Engineer: The target is a DNA-binding response regulator from a Cryomorphaceae bacterium: MSKLDTYKVWIVDDEEHCRSALERAITQYCPHLKIIASVESVDTALPLMVTKRPQLVFLDVEMPEEDGFQLLQQLKPFNIPVIFTTAHERYALPALKQQALDYLLKPIEPRELVTAVNKLEYPEHIMDNNSKIALPTLKGLCFVSVDDIIRCEADGAYTNFILTEGTLLVSRNIGAVEALLQHHRFFRAHKSHLVNLRHVKEYIRGKGGTLIMSDHSSVEVSKRKREDFLITIST

The starting minibinder is: SKEAEKEDARHMLKVLATILRRMFLQNYKRLQRSGMSPEEAAAEASKQNPQIQKDFIAEYKDDIDRYLDIIFNN

Structure prediction before any mutation:
Amino acid sequence: MSKLDTYKVWIVDDEEHCRSALERAITQYCPHLKIIASVESVDTALPLMVTKRPQLVFLDVEMPEEDGFQLLQQLKPFNIPVIFTTAHERYALPALKQQALDYLLKPIEPRELVTAVNKLEYPEHIMDNNSKIALPTLKGLCFVSVDDIIRCEADGAYTNFILTEGTLLVSRNIGAVEALLQHHRFFRAHKSHLVNLRHVKEYIRGKGGTLIMSDHSSVEVSKRKREDFLITIST
Amino acid sequence: SKEAEKEDARHMLKVLATILRRMFLQNYKRLQRSGMSPEEAAAEASKQNPQIQKDFIAEYKDDIDRYLDIIFNN
């Protein structure tokens, strides 16, 4: 067996107390991470790609002038996973979920840190539909197993979740829902429908094709999305 | 693979170009904070940026040479 596999880590955050707090949490709860740089800016971080290339980056979203997003764009070609940190949930959700391993709300709670870091060891875990997710509804949060979600239909600013046992109206538009589910095997069949690929039973050819779901409903795949669908199911 | 190595080297050169561009921006901002108008800061930055670039290329010469070798001679 390999002795202690360590992941080389950067922390990039312009506030020293935030860097220190995260360093302490990583040291205490994530012993397989080795912090090789803890820096205040993208300008200090980017030169480290030459000498101290990381295997994971914790990146403050709220750095000035969108520097955090710019650093993410420079790291993506190297397949370096990024966990964003943020004080405000609204700033993080749609774009970051599409482009990052995870995000953490400050102040960072240890079990959320450990959960996010664990995604490194199990890349297929991002695609594991046995997870539960919290879905905002008009009455509050509803916790749903991802495997229980068959498909999602747009309903204006809301999204209707068709579950194995009933339905649920979620207080997010379908684009936000797509971002929330980006690490699970869901596919945007057209502008109004997102389907769980684990619930697709048949694909009927024609134009973009028709998906038959486990509840016997049918969902059209737009002509524009047909090629993406075929690529998605072949991986 | 050789193609994967070439792609990595191309991306590293883009990282280096980004670093230099940000150094130019930071120098311009420094000149503005020193009291120069936008026009004065731009003119002074134009005088200083060639030396900044020369020093940058000298500092990263070995890395740049290596990346170029991977791209064109591998």

Analyst: Everything said here about structures and binding comes from computational prediction, not measurement.

Engineer: What does H11Y+R22A do to the binder?

Analyst: It ranks far lower, and the model cannot place it reliably on the target. In the parent sequence, both positions are on the first helix. His11 rests against the target's Pro77 and Phe78, while Arg22 forms salt bridges with Asp43 and Asp67, hydrogen-bonds to Gln70 and touches Val42. Alanine cannot make those polar bonds, a plausible cause, but the two mutations' effects are not separated.

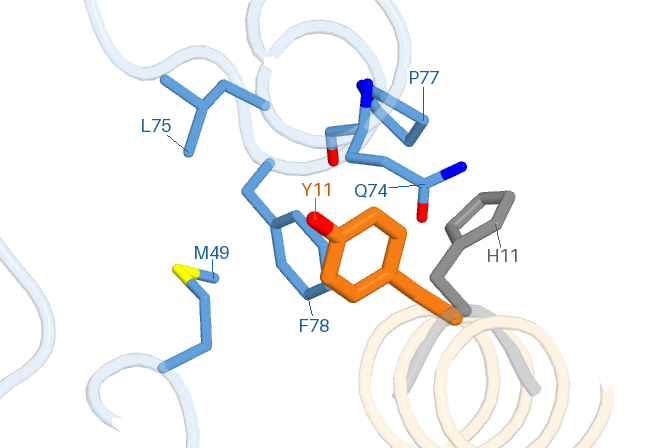
H11Y overlaid on the parent's pose near target Pro77 and Phe78, with the old side chain gray, the new one orange and target residues blue. The close-ups each come from a single predicted structure, whose polar contacts are dashed; the discussion ignores those that don't recur across predictions.

Engineer: And Y60E, on the second helix?

Analyst: That is a large predicted loss, with no dependable binding arrangement. Tyr60 lies against the target's Val50. Glutamate replaces a broad ring with a charge, which probably makes a poor cover for that nonpolar side chain.

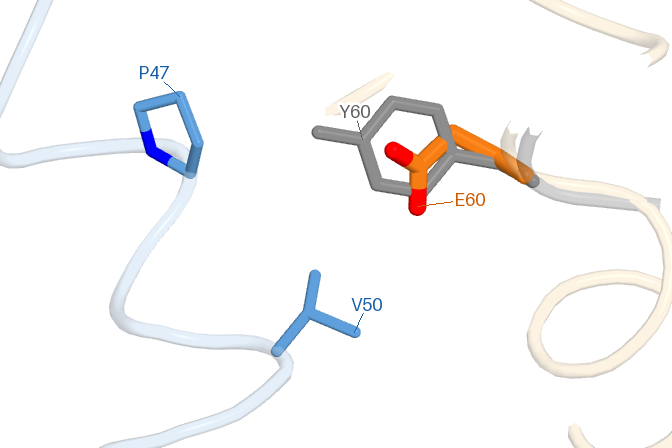
Y60E overlaid on the parent's pose, beside target Pro47 and Val50.

Engineer: How does I19F fare?

Analyst: Computed binding drops sharply, and the docking becomes uncertain. Ile19, on the first helix, fits against the target's Leu46 and Pro47. Phenylalanine is also hydrophobic, so the likely difficulty is fitting its larger, rigid ring there.

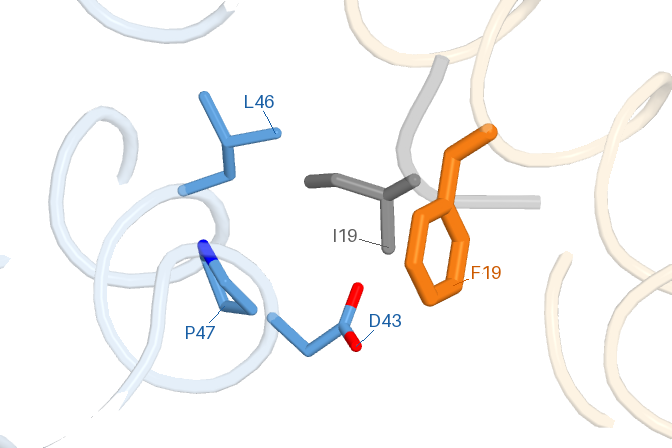
I19F overlaid on the parent's pose, with target Asp43, Leu46 and Pro47.

Engineer: What about M12F+K14E?

Analyst: The pair is predicted to be very damaging, leaving no trustworthy complex. Met12 nestles among the target's Met49, Val50 and Phe78, whereas Lys14 only grazes Gln74. A ring may fit worse than flexible methionine, though the charge reversal could also contribute.

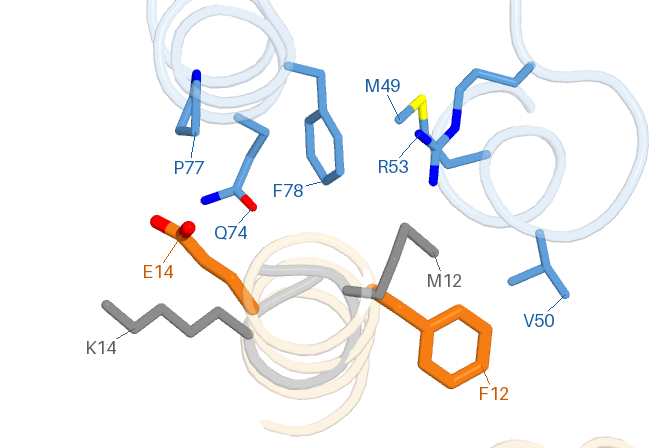
M12F+K14E overlaid on the parent's pose, with target Met49, Val50, Gln74 and Phe78.

Engineer: What happens with Y67D?

Analyst: It ranks far below the parent sequence and finds no convincing placement. Tyr67, on the second helix, only brushes the target's Val50, too little to explain the drop. Perhaps the ring supports the binder's own fold, which aspartate, a poor helix former, could unsettle.

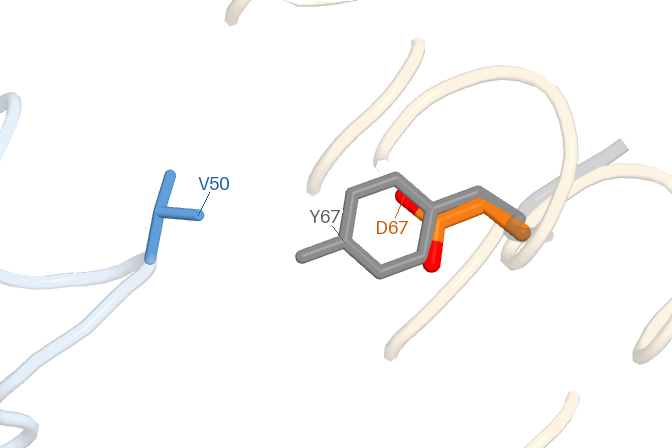
Y67D overlaid on the parent's pose, near target Val50.

Engineer: And S46A+K47R?

Analyst: The modelled interaction gets much weaker, and the binder's position becomes unreliable. Neither Ser46 nor Lys47, both on its second helix, touches the target consistently, so contacts do not account for this.

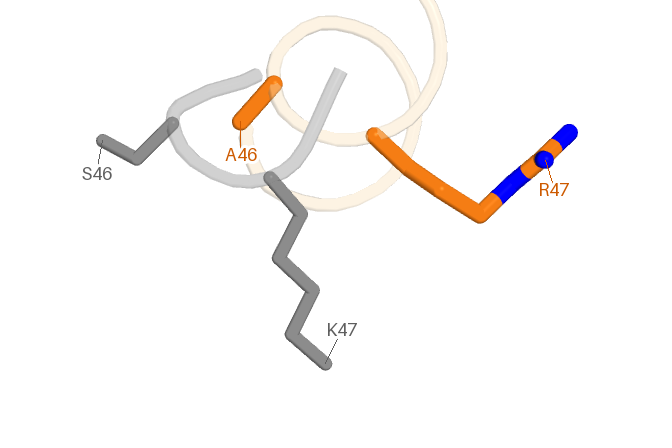
S46A+K47R, with no target residue near enough to draw.

Engineer: How does R22N compare?

Analyst: It is a large predicted loss, with no credible docking. Asparagine is polar but short and neutral, so it cannot replace arginine's salt bridges to the target's Asp43 and Asp67. With nothing else changed, this suggests that length and positive charge matter here.

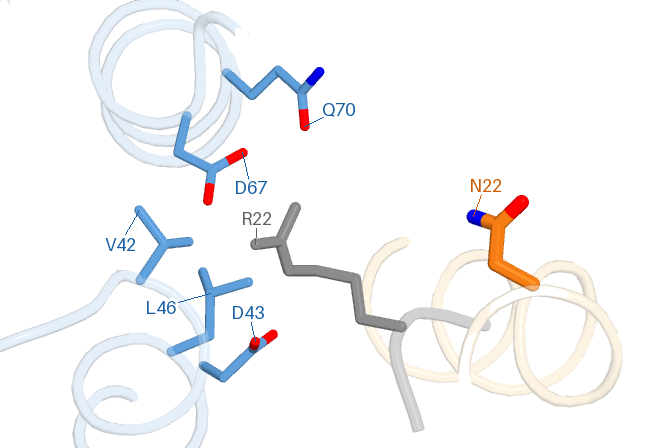
R22N overlaid on the parent's pose, with target Asp43, Asp67 and Gln70.

Engineer: What does M12D give?

Analyst: Computed binding falls steeply, and no reliable complex emerges. Aspartate would bring a short, charged group to the target's Met49, Val50 and Phe78. It would probably lose methionine's hydrophobic packing and be costly to shield from water.

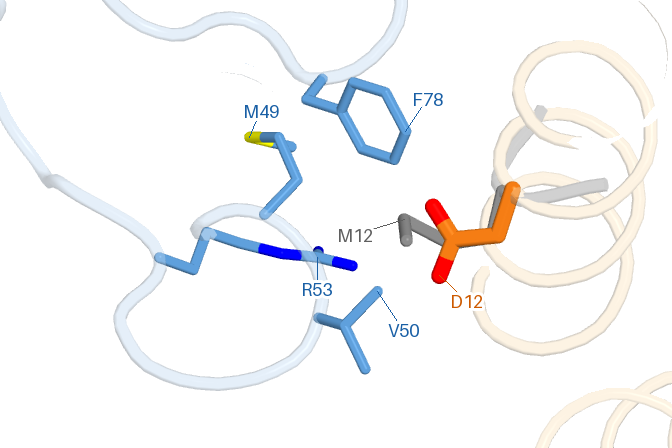
M12D overlaid on the parent's pose, with target Met49, Val50 and Phe78.

Engineer: What about L31F?

Analyst: This mutant ranks higher and becomes the parent sequence. Position 31, on the first helix, makes no lasting target contact as either leucine or phenylalanine. The ring might improve packing within the binder, but the interface offers no explanation.

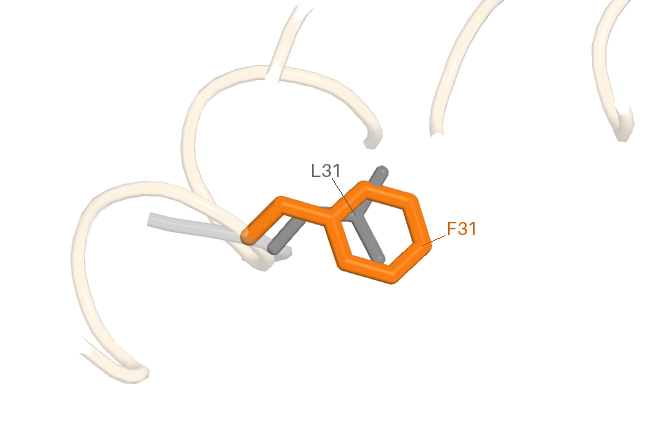
L31F with the old binder overlaid on the new pose, and no target residue near enough to draw.

Engineer: With Phe31 in place, what does D8W+Y67I do?

Analyst: The combination is predicted to be highly damaging, and its placement is uncertain. Asp8, early in the first helix, forms a salt bridge with the target's Arg53, which bulky, neutral tryptophan cannot make. Isoleucine also removes the ring that skims the target's Val50, so either mutation could be responsible.

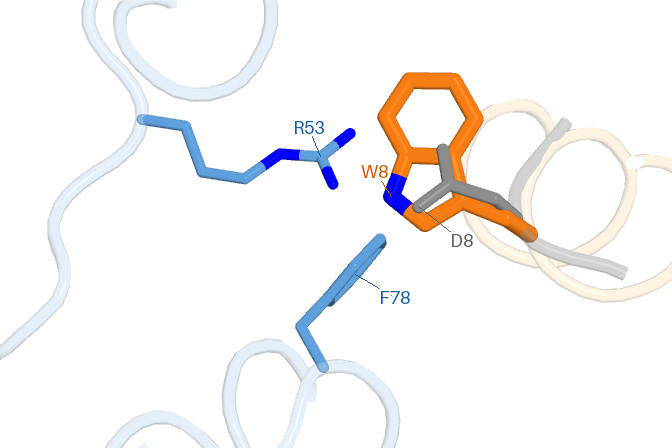
D8W overlaid on the parent's pose, with target Arg53 and Phe78.

Engineer: And E3L+R22I?

Analyst: It ranks much lower, again without a dependable complex. Glu3 has no regular target contact, while isoleucine at 22 would offer a nonpolar group to the target's Asp43 and Asp67. That fits the other arginine replacements, although E3L is not assessed alone.

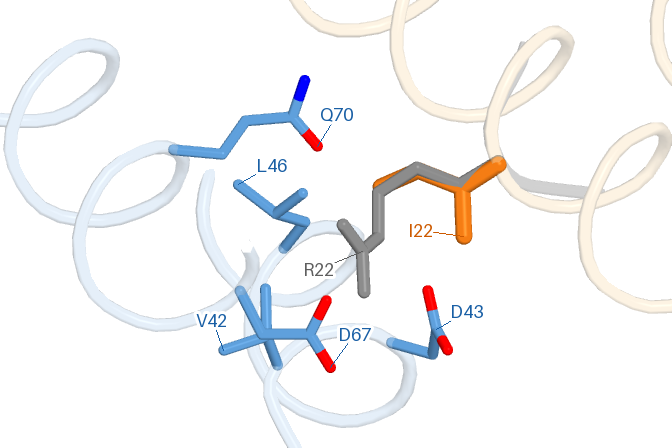
R22I overlaid on the parent's pose, with target Asp43, Asp67 and Gln70.

Engineer: How does V15L fare?

Analyst: It is a predicted gain and is carried forward. Val15, on the first helix, touches the target's Met49 and Phe78, while Leu15 meets Leu46, Met49 and Gln74 in this model. The extra carbon probably fills the space better, and leucine also suits helices. Elsewhere, the binder's Lys29 picks up a salt bridge to the target's Glu65, and its Thr18 loses contact with the target's Gln70.

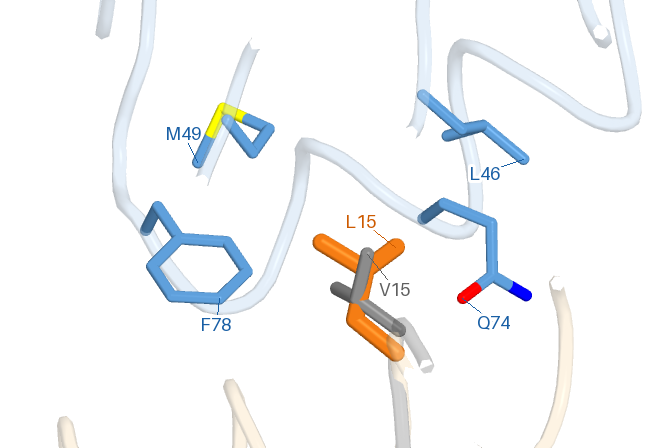
V15L with target Leu46, Met49, Gln74 and Phe78.

Engineer: What happens with H11N+M23Q?

Analyst: Computed binding goes up, and both mutations join the parent sequence. Asn11 lies against the target's Pro77 and Phe78 just as histidine does, so a ring seems unnecessary there. Position 23, also on the first helix, has no persistent target contact before or after. The contacts do not explain the gain, and neither mutation can be credited alone.

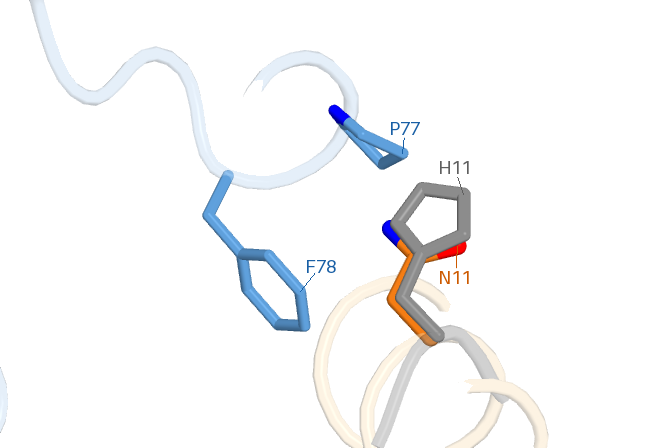
H11N beside target Pro77 and Phe78.

Engineer: What about D8N+M12K?

Analyst: The modelled interaction weakens greatly, and the binder has no reliable placement. Asparagine removes the charge that pairs with the target's Arg53, while lysine brings a charge to the nonpolar patch of Met49, Val50 and Phe78. Both are plausible causes.

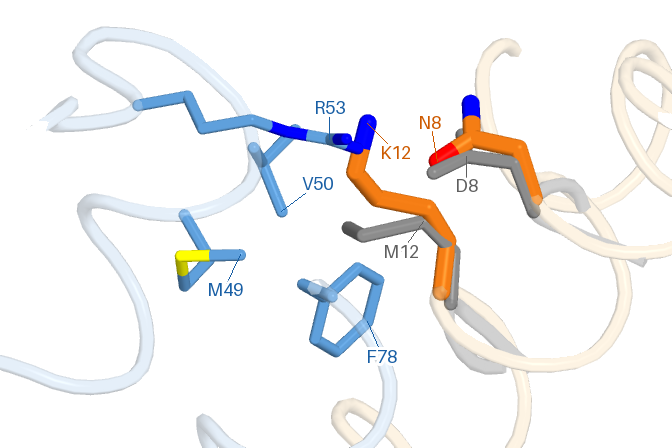
D8N+M12K overlaid on the parent's pose, with target Met49, Val50, Arg53 and Phe78.

Engineer: And D8Q?

Analyst: That is a large predicted loss. Gln8 makes only glancing contact with the target's Arg53 and Phe78, and the salt bridge is gone. This single change suggests that polarity cannot stand in for aspartate's negative charge.

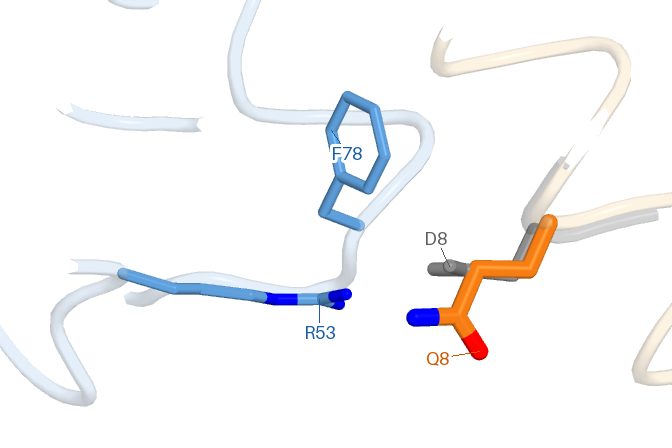
D8Q with target Arg53 and Phe78.

Engineer: How does L15Y compare?

Analyst: It ranks far lower. In the current parent sequence, Leu15 rests on the target's Met49 and Phe78. Tyrosine keeps both, adds Leu46 and Gln74, and hydrogen-bonds to the Leu46 backbone. The binder's Arg22 also reaches Leu46, but its Ile19 loses the target's Pro47, and the Lys29 salt bridge to Glu65 disappears. The ring may be large enough to shift the helix, so added local contacts need not help overall.

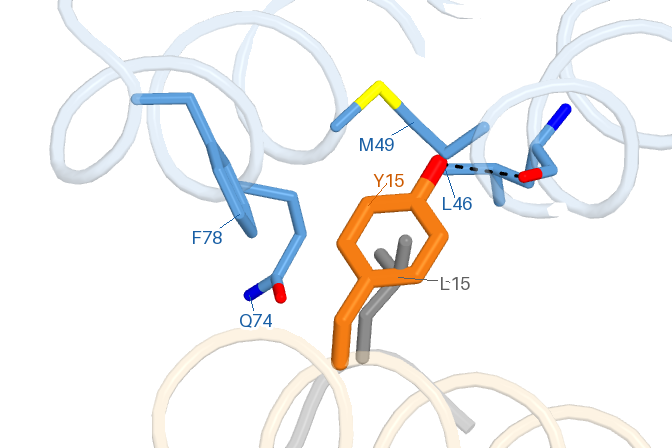
L15Y with target Leu46, Met49, Gln74 and Phe78.

Engineer: Which design is best overall?

Analyst: The one carrying H11N+V15L+M23Q+L31F ranks far above the start and has a confidently predicted interface: SKEAEKEDARNMLKLLATILRRQFLQNYKRFQRSGMSPEEAAAEASKQNPQIQKDFIAEYKDDIDRYLDIIFNN

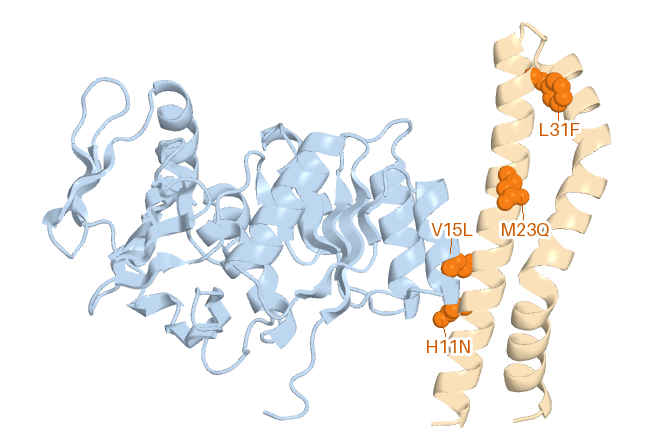
The final complex, with the target pale blue, the binder pale orange and the side chains that differ from the start as orange spheres.

Engineer: What does this target want from a binder?

Analyst: The predictions favor a helix with nonaromatic hydrophobic side chains in the middle of its binding face and complementary charges on either side. The binder's Met12, Leu15 and Ile19 cover the target's Leu46, Pro47, Met49, Val50 and Phe78, with leucine preferred to valine at 15. Negative Asp8 pairs with the target's Arg53, and long, positive Arg22 engages Asp43, Asp67 and Gln70.

Around these, the binder's Asn11 meets the target's Pro77 and Phe78, Thr18 meets Gln74, Gln26 bonds to Asp43, and Lys29 pairs with Glu65. From the second helix, Tyr60 and Asp63 rest on the target's Val50.

The predictions argue against neutralizing binder positions 8 or 22, putting charge at 12, placing aromatic rings at 15 or 19, or exchanging the tyrosines at 60 and 67 for acidic residues.